# Mutating a minibinder against a four helix bundle protein

The target is a four helix bundle protein from the Patescibacteria group: MQSFKELIVWQRAMELVREVYKASAKLPNTEMYGLTNQMRRCAVSIPSNIAEGRKRGTQRDFTQFLRIADGSAAELETQILLACDLYQVKEFERSKELLSEVQKMLGAIIRTFSLQAASYKLPARKKQHA

The starting design is a 79-residue minibinder: DSDDDYYDMIGIAAVLFINVQERAEEGESEELERLERRIRRLRRLLAGRVKDDPEFMRALRRELRAIAREMGLEELLNQ

Backbone model:
């Protein structure tokens, strides 16, 4: 059963990486080792952590890696906003759309695992005989 | 909004996917065979669908609820 490549969030994160590489190529060459490099590193981190979390251990481990991916998504969001503000580039619109989708999916997955964990801790979750 | 519903359902699908996979690591059973058939239907639904289609959203919810009920995880659909 191949798990992480079948996850839509991973597929969207891979699309996001491709779009960030395309859009960041429009930034000035003076940013090659600055903002451009940072954006590409953060973008790659997102699907990488989803994949690593899925390959390792428990659902708790997976959730921790998803939170790391979510942190990278927030960092990338800040970097995209900064690039747009500093350079007035419009090439990041598709990246913003994909990033928003990935963030919504990560939040939904993390929240769903939290609900599952909370239900296991509820006392005496028996049928209605009380 | 229907956008938020779609992403919520995608999140629930991912979690159910993982739970079924973990069940499969425990060995085979009649329940597991039914769950795997439902997972295959869910995959086909997700692969071919437009997120803004009301019929798609109804079908998606129906499949997720069926899987969650068989897994004892129906509370995941309470939002």
């Amino acid at each position: 059963m191949q798990s992480f490549k079948e996850l839509i969030v991973w597929q969207r994160a891979m699309e996001l990486v491709r779009e960030v590489y395309k859009a960041s190529a429009k930034l000035p060459n003076t940013e090659m080792y600055g903002l451009t490099n940072q954006m590409r590193r953060c973008a790659v981190s997102i699907p990488s952590n989803i994949a690593e979390g899925r390959k390792r251990g428990t659902q708790r481990d997976f959730t921790q890696f998803l939170r790391i991916a979510d942190g990278s998504a927030a960092e990338l969001e800040t970097q995209i906003l900064l690039a747009c503000d500093l350079y007035q580039v419009k090439e990041f619109e598709r990246s913003k759309e994909l990033l928003s989708e990935v963030q919504k999916m990560l939040g939904a997955i993390i929240r769903t695992f939290s609900l599952q964990a909370a239900s296991y801790k509820l006392p005496a979750r028996k049928k209605q005989h009380a | 909004d229907s956008d938020d519903d779609y992403y919520d359902m995608i999140g629930i699908a991912a979690v159910l996917f993982i739970n079924v996979q973990e069940r499969a690591e425990e060995g085979e059973s009649e329940e597991l065979e039914r769950l795997e058939r439902r997972i295959r239907r869910l995959r086909r639904l997700l692969a071919g669908r437009v997120k803004d289609d009301p019929e798609f959203m109804r079908a998606l919810r129906r499949e997720l609820r069926a899987i969650a009920r068989e897994m004892g995880l129906e509370e995941l659909l309470n939002q």

The site is mostly helical. Target Ile8, Phe62, Met105, Ala108, Ile109 and Phe113 offer a nonpolar surface, accompanied by polar residues including Glu6, Arg54, Gln59, Glu101 and Gln116. The binder lays helix 1 along this surface, while helix 2 meets target Glu6 and Ile8, and the C-terminal loop reaches from target Thr112 to Ser119.

Every structure and binding outcome here is computed rather than measured. All mutations are in the binder.

## p.Asp3Lys and p.Glu36Asp

Problem: Asp3 in helix 1 grazes target Lys104, and Glu36 in helix 2 has no lasting contact. Is this pair predicted to be affinity-enhancing, affinity-reducing or affinity-neutral?

Solution: Affinity-neutral, by prediction. Neither replacement engages the target, which probably explains why even a charge reversal is tolerated. We keep the starting design.

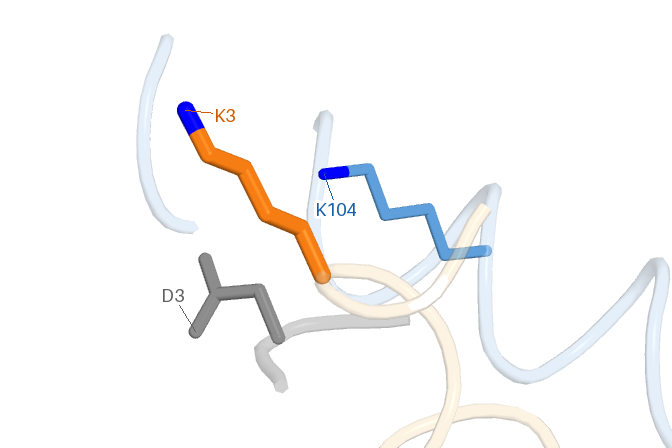
p.Asp3Lys near target Lys104, with the old side chain gray, the new one orange and target residues blue. Dashes in these pictures mark polar contacts in a single prediction; a bond that most other predictions lack is treated as absent in the text.

## p.Ile18Val and p.Ser29Thr

Problem: Ile18 in helix 1 rests against target Arg54, Phe62 and Phe113, while loop residue Ser29 has no steady partner. Is this variant predicted to be the better binder?

Solution: No, predicted comparable, so it is set aside. Val18 keeps those contacts and adds target Gln59, suggesting that a smaller branched hydrophobe suffices.

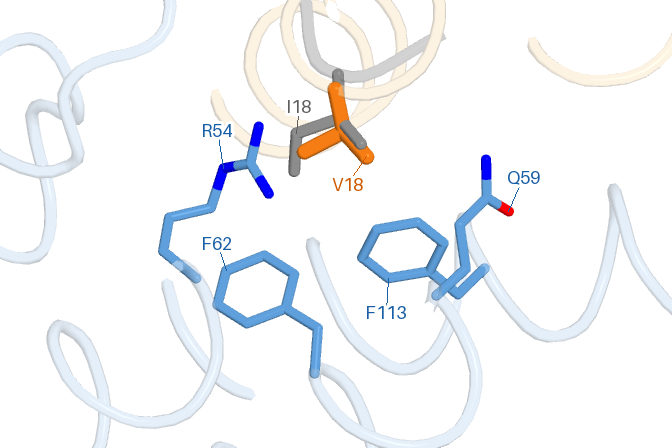
p.Ile18Val among target Arg54, Gln59, Phe62 and Phe113.

## p.Tyr6Glu and p.Glu75Thr

Problem: Tyr6 in helix 1 makes no regular contact, while Glu75 in the terminal loop packs against and hydrogen-bonds to target Ser119. Tighter or looser binding after these mutations?

Solution: Neither, really, in the prediction. Glu6 stays unengaged, and Thr75 only brushes target Leu115 and Ser119. The hydrogen bond looks dispensable, but neither mutation is kept.

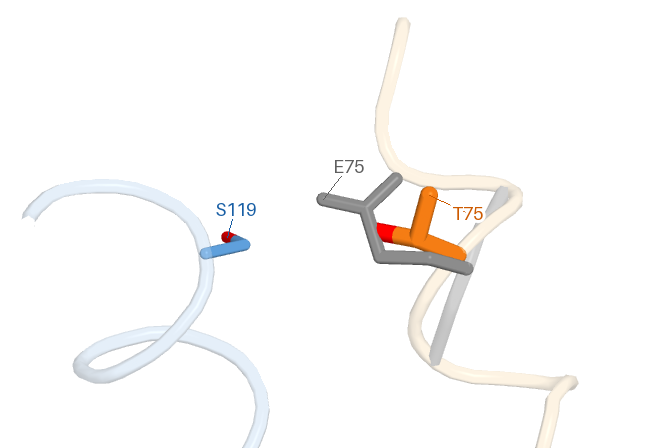
p.Glu75Thr beside target Ser119.

## p.Asp4Glu and p.Leu76Ser

Problem: Asp4 in helix 1 skims target Lys104, and loop residue Leu76 lies against target Thr112, Leu115 and Gln116. What happens to binding with this pair?

Solution: Predicted binding is roughly unchanged, and the starting design stays. Glu4 has no partner, and Ser76 makes only glancing contact. The binder shifts, pairing its Arg40 with target Glu6 and its Ala47 with target Ile8, which may offset the lost packing.

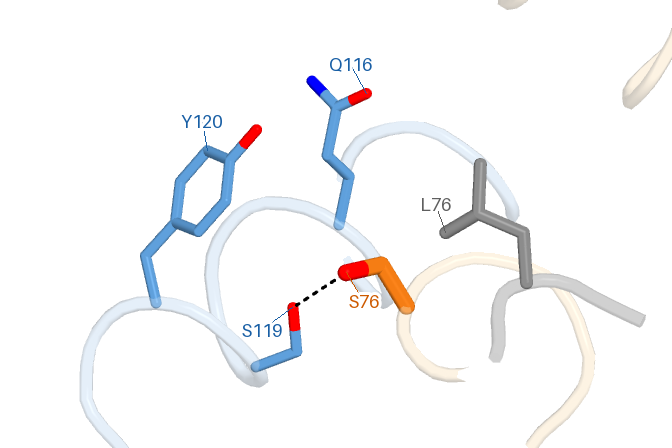
p.Leu76Ser near target Gln116, Ser119 and Tyr120, with the old binder overlaid on the new pose.

## p.Ile18Gln and p.Glu36Gln

Problem: Ile18 touches target Arg54, Phe62 and Phe113, whereas Glu36 is unengaged. How would you categorise the effect on predicted affinity?

Solution: Affinity-reducing, as modelled, so the variant is dropped. In a shifted pose, Gln18 hydrogen-bonds to target Arg54 and the Gly57 backbone and meets target Gln59 and Phe113, but loses Phe62. Since valine is tolerated, this aromatic patch probably prefers a nonpolar partner, although Gln36 may contribute.

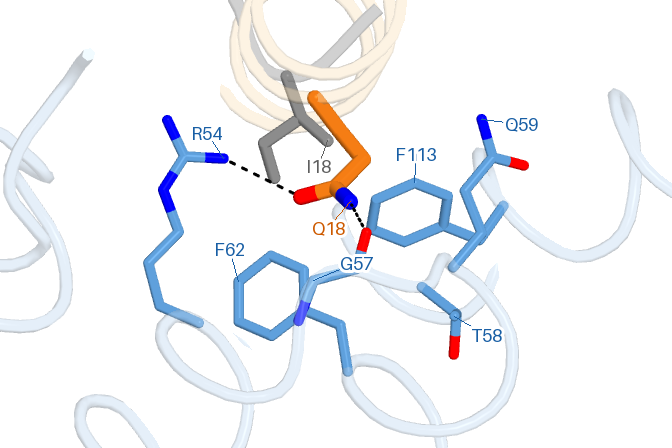
p.Ile18Gln among target Arg54, Gly57, Gln59, Phe62 and Phe113.

## p.Tyr7Asp and p.Asp8Gln

Problem: In helix 1, Tyr7 lies across target Glu101, Lys104 and Met105, hydrogen-bonding to the glutamate. Binder Asp8 forms a salt bridge with target Arg111. Is this variant predicted to bind better?

Solution: No, predicted worse, and it is discarded. The pose moves, and Gln8 merely grazes target Lys104 and Ala108. Asp7 keeps tyrosine's neighbours but brings negative charge beside target Glu101. Repulsion is a plausible cause, though the mutations are not separated.

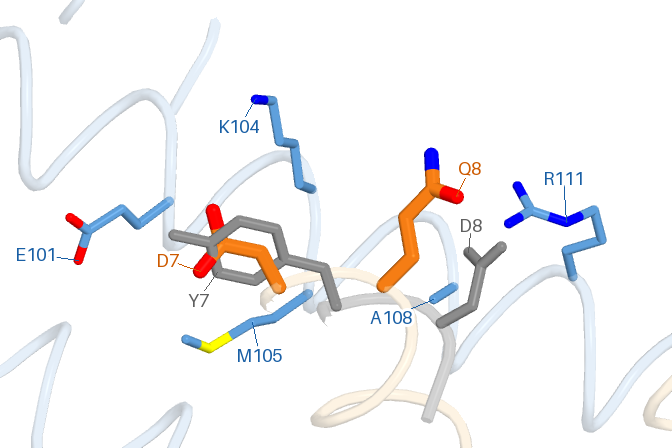
p.Tyr7Asp and p.Asp8Gln with target Glu101, Lys104, Met105, Ala108 and Arg111.

## p.Ile12Leu and p.Phe17Arg

Problem: Along helix 1, Ile12 brushes target Thr112 and Phe17 leans on target Glu6. Tighter or looser after these mutations?

Solution: Neither, by prediction, so we retain the starting design. Leu12 behaves like isoleucine, and Arg17 forms a salt bridge with target Glu6. An ion pair must pay for displacing water, which may explain the even trade.

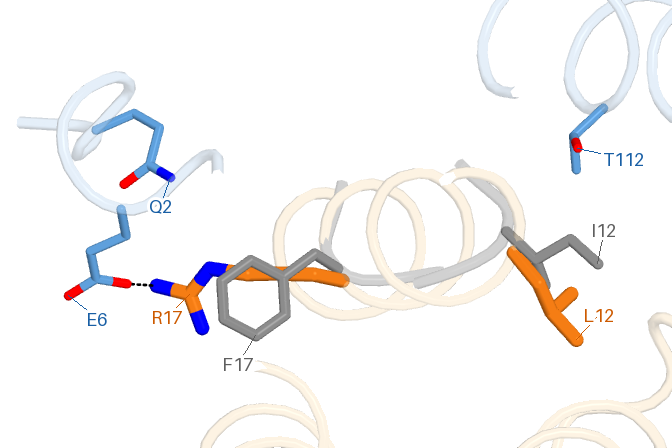
p.Phe17Arg and p.Ile12Leu with target Gln2, Glu6 and Thr112.

## p.Asp8Tyr and p.Glu22Thr

Problem: Asp8 pairs with target Arg111, while Glu22, further along helix 1, touches and hydrogen-bonds to target Gln59. What happens if we replace both?

Solution: Predicted binding gets weaker, and neither mutation stays. Tyr8 trades the salt bridge for packing against target Arg111, and Thr22 loses contact. Threonine may be too short to reach target Gln59, but either mutation could be responsible.

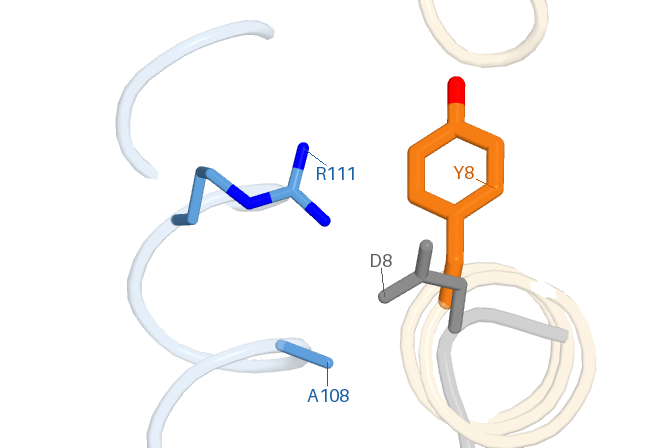
p.Asp8Tyr beside target Ala108 and Arg111.

## p.Asp3Leu and p.Leu46Ala

Problem: Asp3 grazes target Lys104, and Leu46 in helix 2 rests on target Ile8. Is this pair affinity-enhancing, affinity-reducing or affinity-neutral in the prediction?

Solution: Affinity-neutral as computed, and not adopted. Neither new residue holds a contact, while binder Gln79 gains a hydrogen bond to target Arg111. The packing of Leu46 appears expendable.

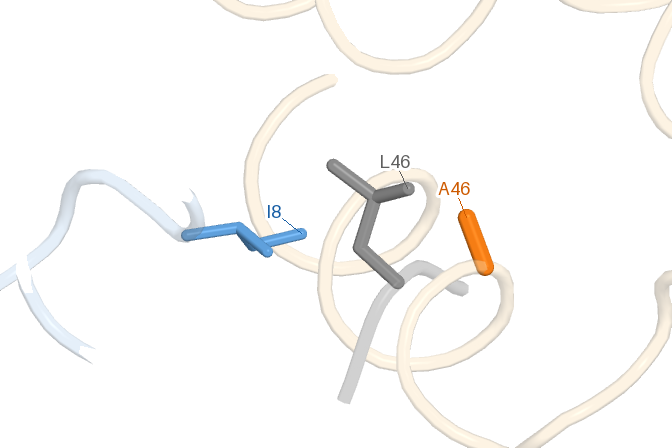
p.Leu46Ala beside target Ile8.

## p.Asn19His and p.Leu46Val

Problem: Asn19 in helix 1 hydrogen-bonds to both target Gln59 and Gln116, and Leu46 meets target Ile8. Is this variant predicted to be the better binder?

Solution: No, predicted worse, leaving the starting design ahead. Val46 still meets target Ile8, but His19 engages only target Gln116, and binder Glu22 also loses target Gln59. Since position 46 tolerates alanine, the disrupted polar network is the likelier cause.

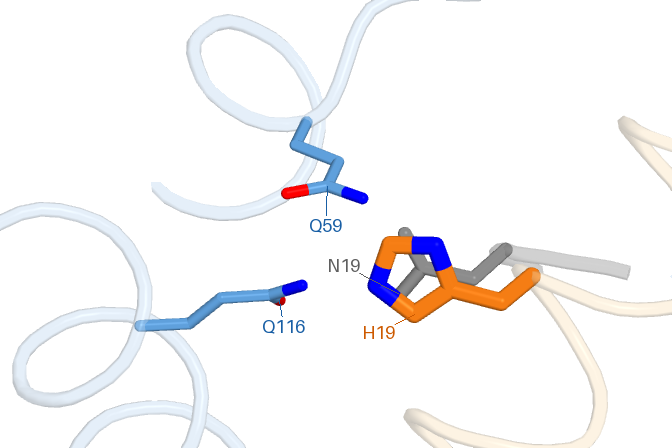
p.Asn19His with target Gln59 and Gln116.

## p.Asp8Arg and p.Glu75Met

Problem: Asp8 forms its salt bridge with target Arg111, and Glu75 its hydrogen bond with target Ser119. Tighter or looser after this pair?

Solution: Tighter, by prediction, making this the best design so far. Arg8 just brushes target Ala108, and Met75 rests on target Ser119 without the hydrogen bond. These contacts do not explain the gain, but both mutations carry forward.

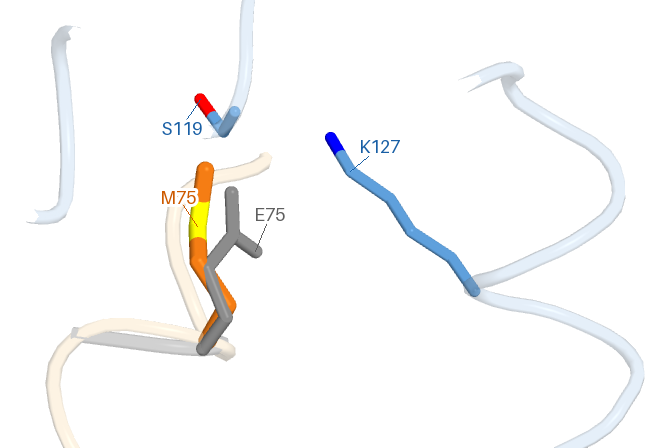
p.Glu75Met near target Ser119 and Lys127.

## p.Leu76Gln and p.Gln79Asp

Problem: Leu76 lies against target Thr112, Leu115 and Gln116. The binder's last residue, Gln79, now hydrogen-bonds to target Thr112 and touches Leu115. What happens to binding with these mutations?

Solution: Predicted binding gets much weaker, so both are rejected. Neither replacement holds the target, and binder Leu73 and Met75 lose their contacts too, suggesting that the loop lets go. Serine is tolerated at position 76 in an earlier variant, so losing leucine may not be the whole explanation.

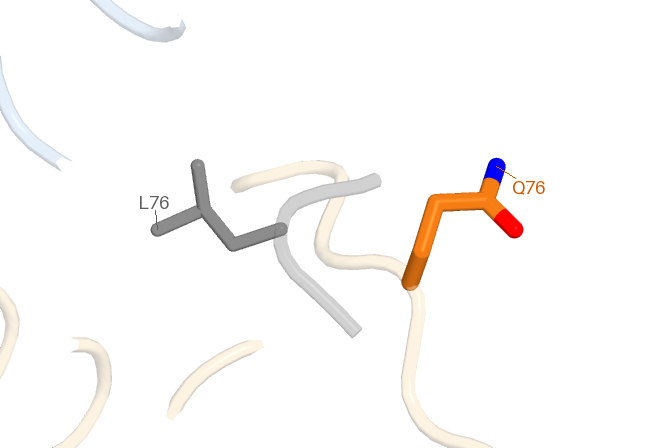
p.Leu76Gln with the old binder overlaid on the new pose and no target residue near enough to draw.

## p.Val15Ala and p.Leu76Pro

Problem: Val15 in helix 1 sits against target Thr112 and Phe113, and Leu76 against target Thr112, Leu115 and Gln116. How would you categorise this pair?

Solution: Strongly affinity-reducing in the prediction, and not kept. The binder shifts, with Ala15 meeting target Ile109, Thr112 and Phe113, and Pro76 only skimming target Arg111 and Leu115. The smaller alanine may reseat the helix, while proline may constrain the loop unfavourably.

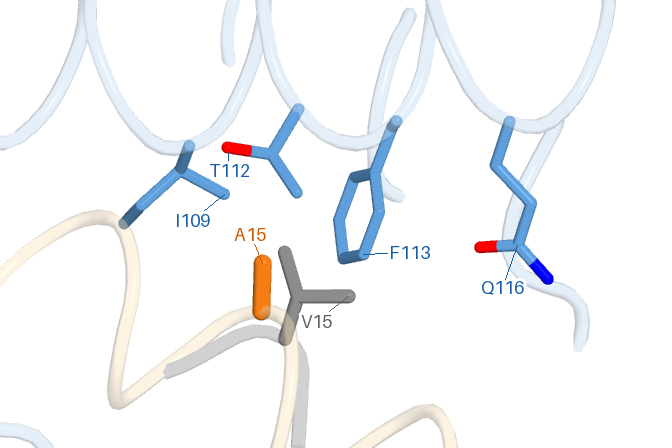
p.Val15Ala among target Ile109, Thr112, Phe113 and Gln116.

## p.Gly11Ile and p.Gln79Gly

Problem: Gly11 in helix 1 lightly touches target Ala108, Ile109 and Thr112, while Gln79 engages target Thr112 and Leu115. Is this variant predicted to bind better?

Solution: No, predicted far worse, and it is dropped. The complex cannot be modelled reliably, so there are no new contacts to interpret. Isoleucine may be too bulky for such a close approach, and removing the Gln79 side chain may also matter.

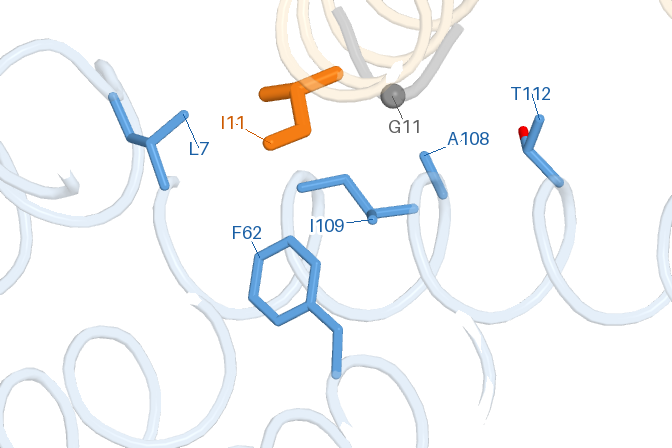
p.Gly11Ile with target Leu7, Phe62, Ala108, Ile109 and Thr112.

## p.Gly11Ala and p.Glu22Asp

Problem: Gly11 grazes target Ala108, Ile109 and Thr112, and Glu22 hydrogen-bonds to target Gln59. Tighter or looser after these mutations?

Solution: Tighter, as computed, and both join the best design so far. Ala11 nestles against target Ala108 and Ile109. Asp22 keeps the hydrogen bond and adds a salt bridge with target Arg54. A methyl group plausibly fills a gap too small for isoleucine, though either mutation could supply the gain.

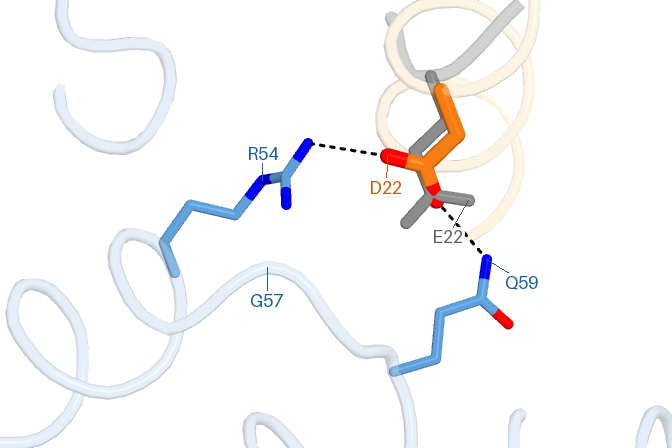
p.Glu22Asp near target Arg54, Gly57 and Gln59.

## p.Arg8Thr and p.Arg43Gln

Problem: Arg8 brushes target Ala108, and Arg43 in helix 2 forms a salt bridge with target Glu6. What happens to binding if both arginines go?

Solution: It is predicted to improve, so both mutations carry forward. Thr8 grazes target Ala108 and Arg111, and Gln43 skims target Glu6, Leu7 and Ile8. Binder Arg40 takes over the salt bridge, and Ala47 replaces Leu46 and Arg49 against target Ile8. Helix 2 may sit better this way, or removing positive charge near target Arg111 may help.

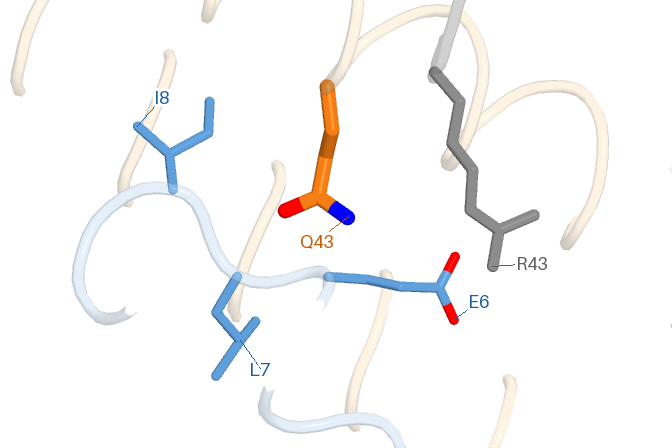
p.Arg43Gln beside target Glu6, Leu7 and Ile8.

## p.Ala11Gly and p.Gln43Arg

Problem: Ala11 fits against target Ala108 and Ile109, while Gln43 lightly touches target Glu6, Leu7 and Ile8. Is this pair predicted to enhance affinity, reduce it or leave it alone?

Solution: Affinity-reducing, by prediction, so neither mutation is kept. Gly11 makes only glancing contact, and Arg43 reclaims target Glu6 from binder Arg40. Losing the methyl group's packing is a plausible cost, but the exchange of arginines could also count.

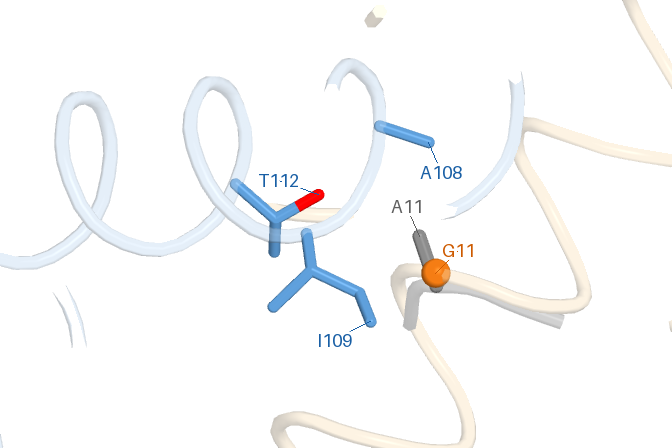
p.Ala11Gly with target Ala108, Ile109 and Thr112.

## What this target wants from a binder

The overall best design carries p.Asp8Thr, p.Gly11Ala, p.Glu22Asp, p.Arg43Gln and p.Glu75Met. It is predicted to bind far better than the starting design, through a confidently modelled interface.

Its sequence is: DSDDDYYTMIAIAAVLFINVQDRAEEGESEELERLERRIRRLQRLLAGRVKDDPEFMRALRRELRAIAREMGLEMLLNQ

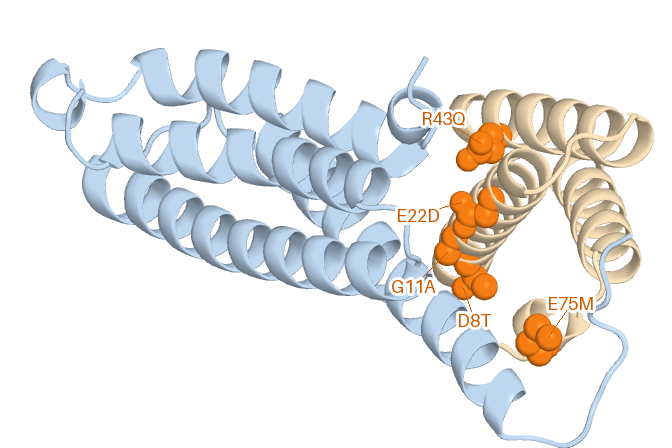
The whole final complex, with the target pale blue, the binder pale orange and side chains that differ from the start as orange spheres.

The predictions favour a closely fitting, nonpolar face on helix 1. That means alanine at position 11 against target Ala108 and Ile109, valine at 15 against target Thr112 and Phe113, and isoleucine or valine at 18 against target Phe62 and Phe113. Binder Ile10 and Ala14 complete this face but are untested.

Around it, they favour matched polar groups: Tyr7 for target Glu101, Asn19 for target Gln59 and Gln116, and Asp22 for target Arg54. Neutral residues suit positions 8 and 43, with binder Arg40 pairing with target Glu6. The favoured terminal loop keeps binder Leu73, Met75, Leu76 and Gln79 against the target.

The predictions argue against bulk at position 11, a polar side chain at 18, negative charge at 7, losing the hydrogen bonds to target Gln59, and mutations that release the terminal loop. Because the mutations come in pairs, each preference for a single position remains an inference.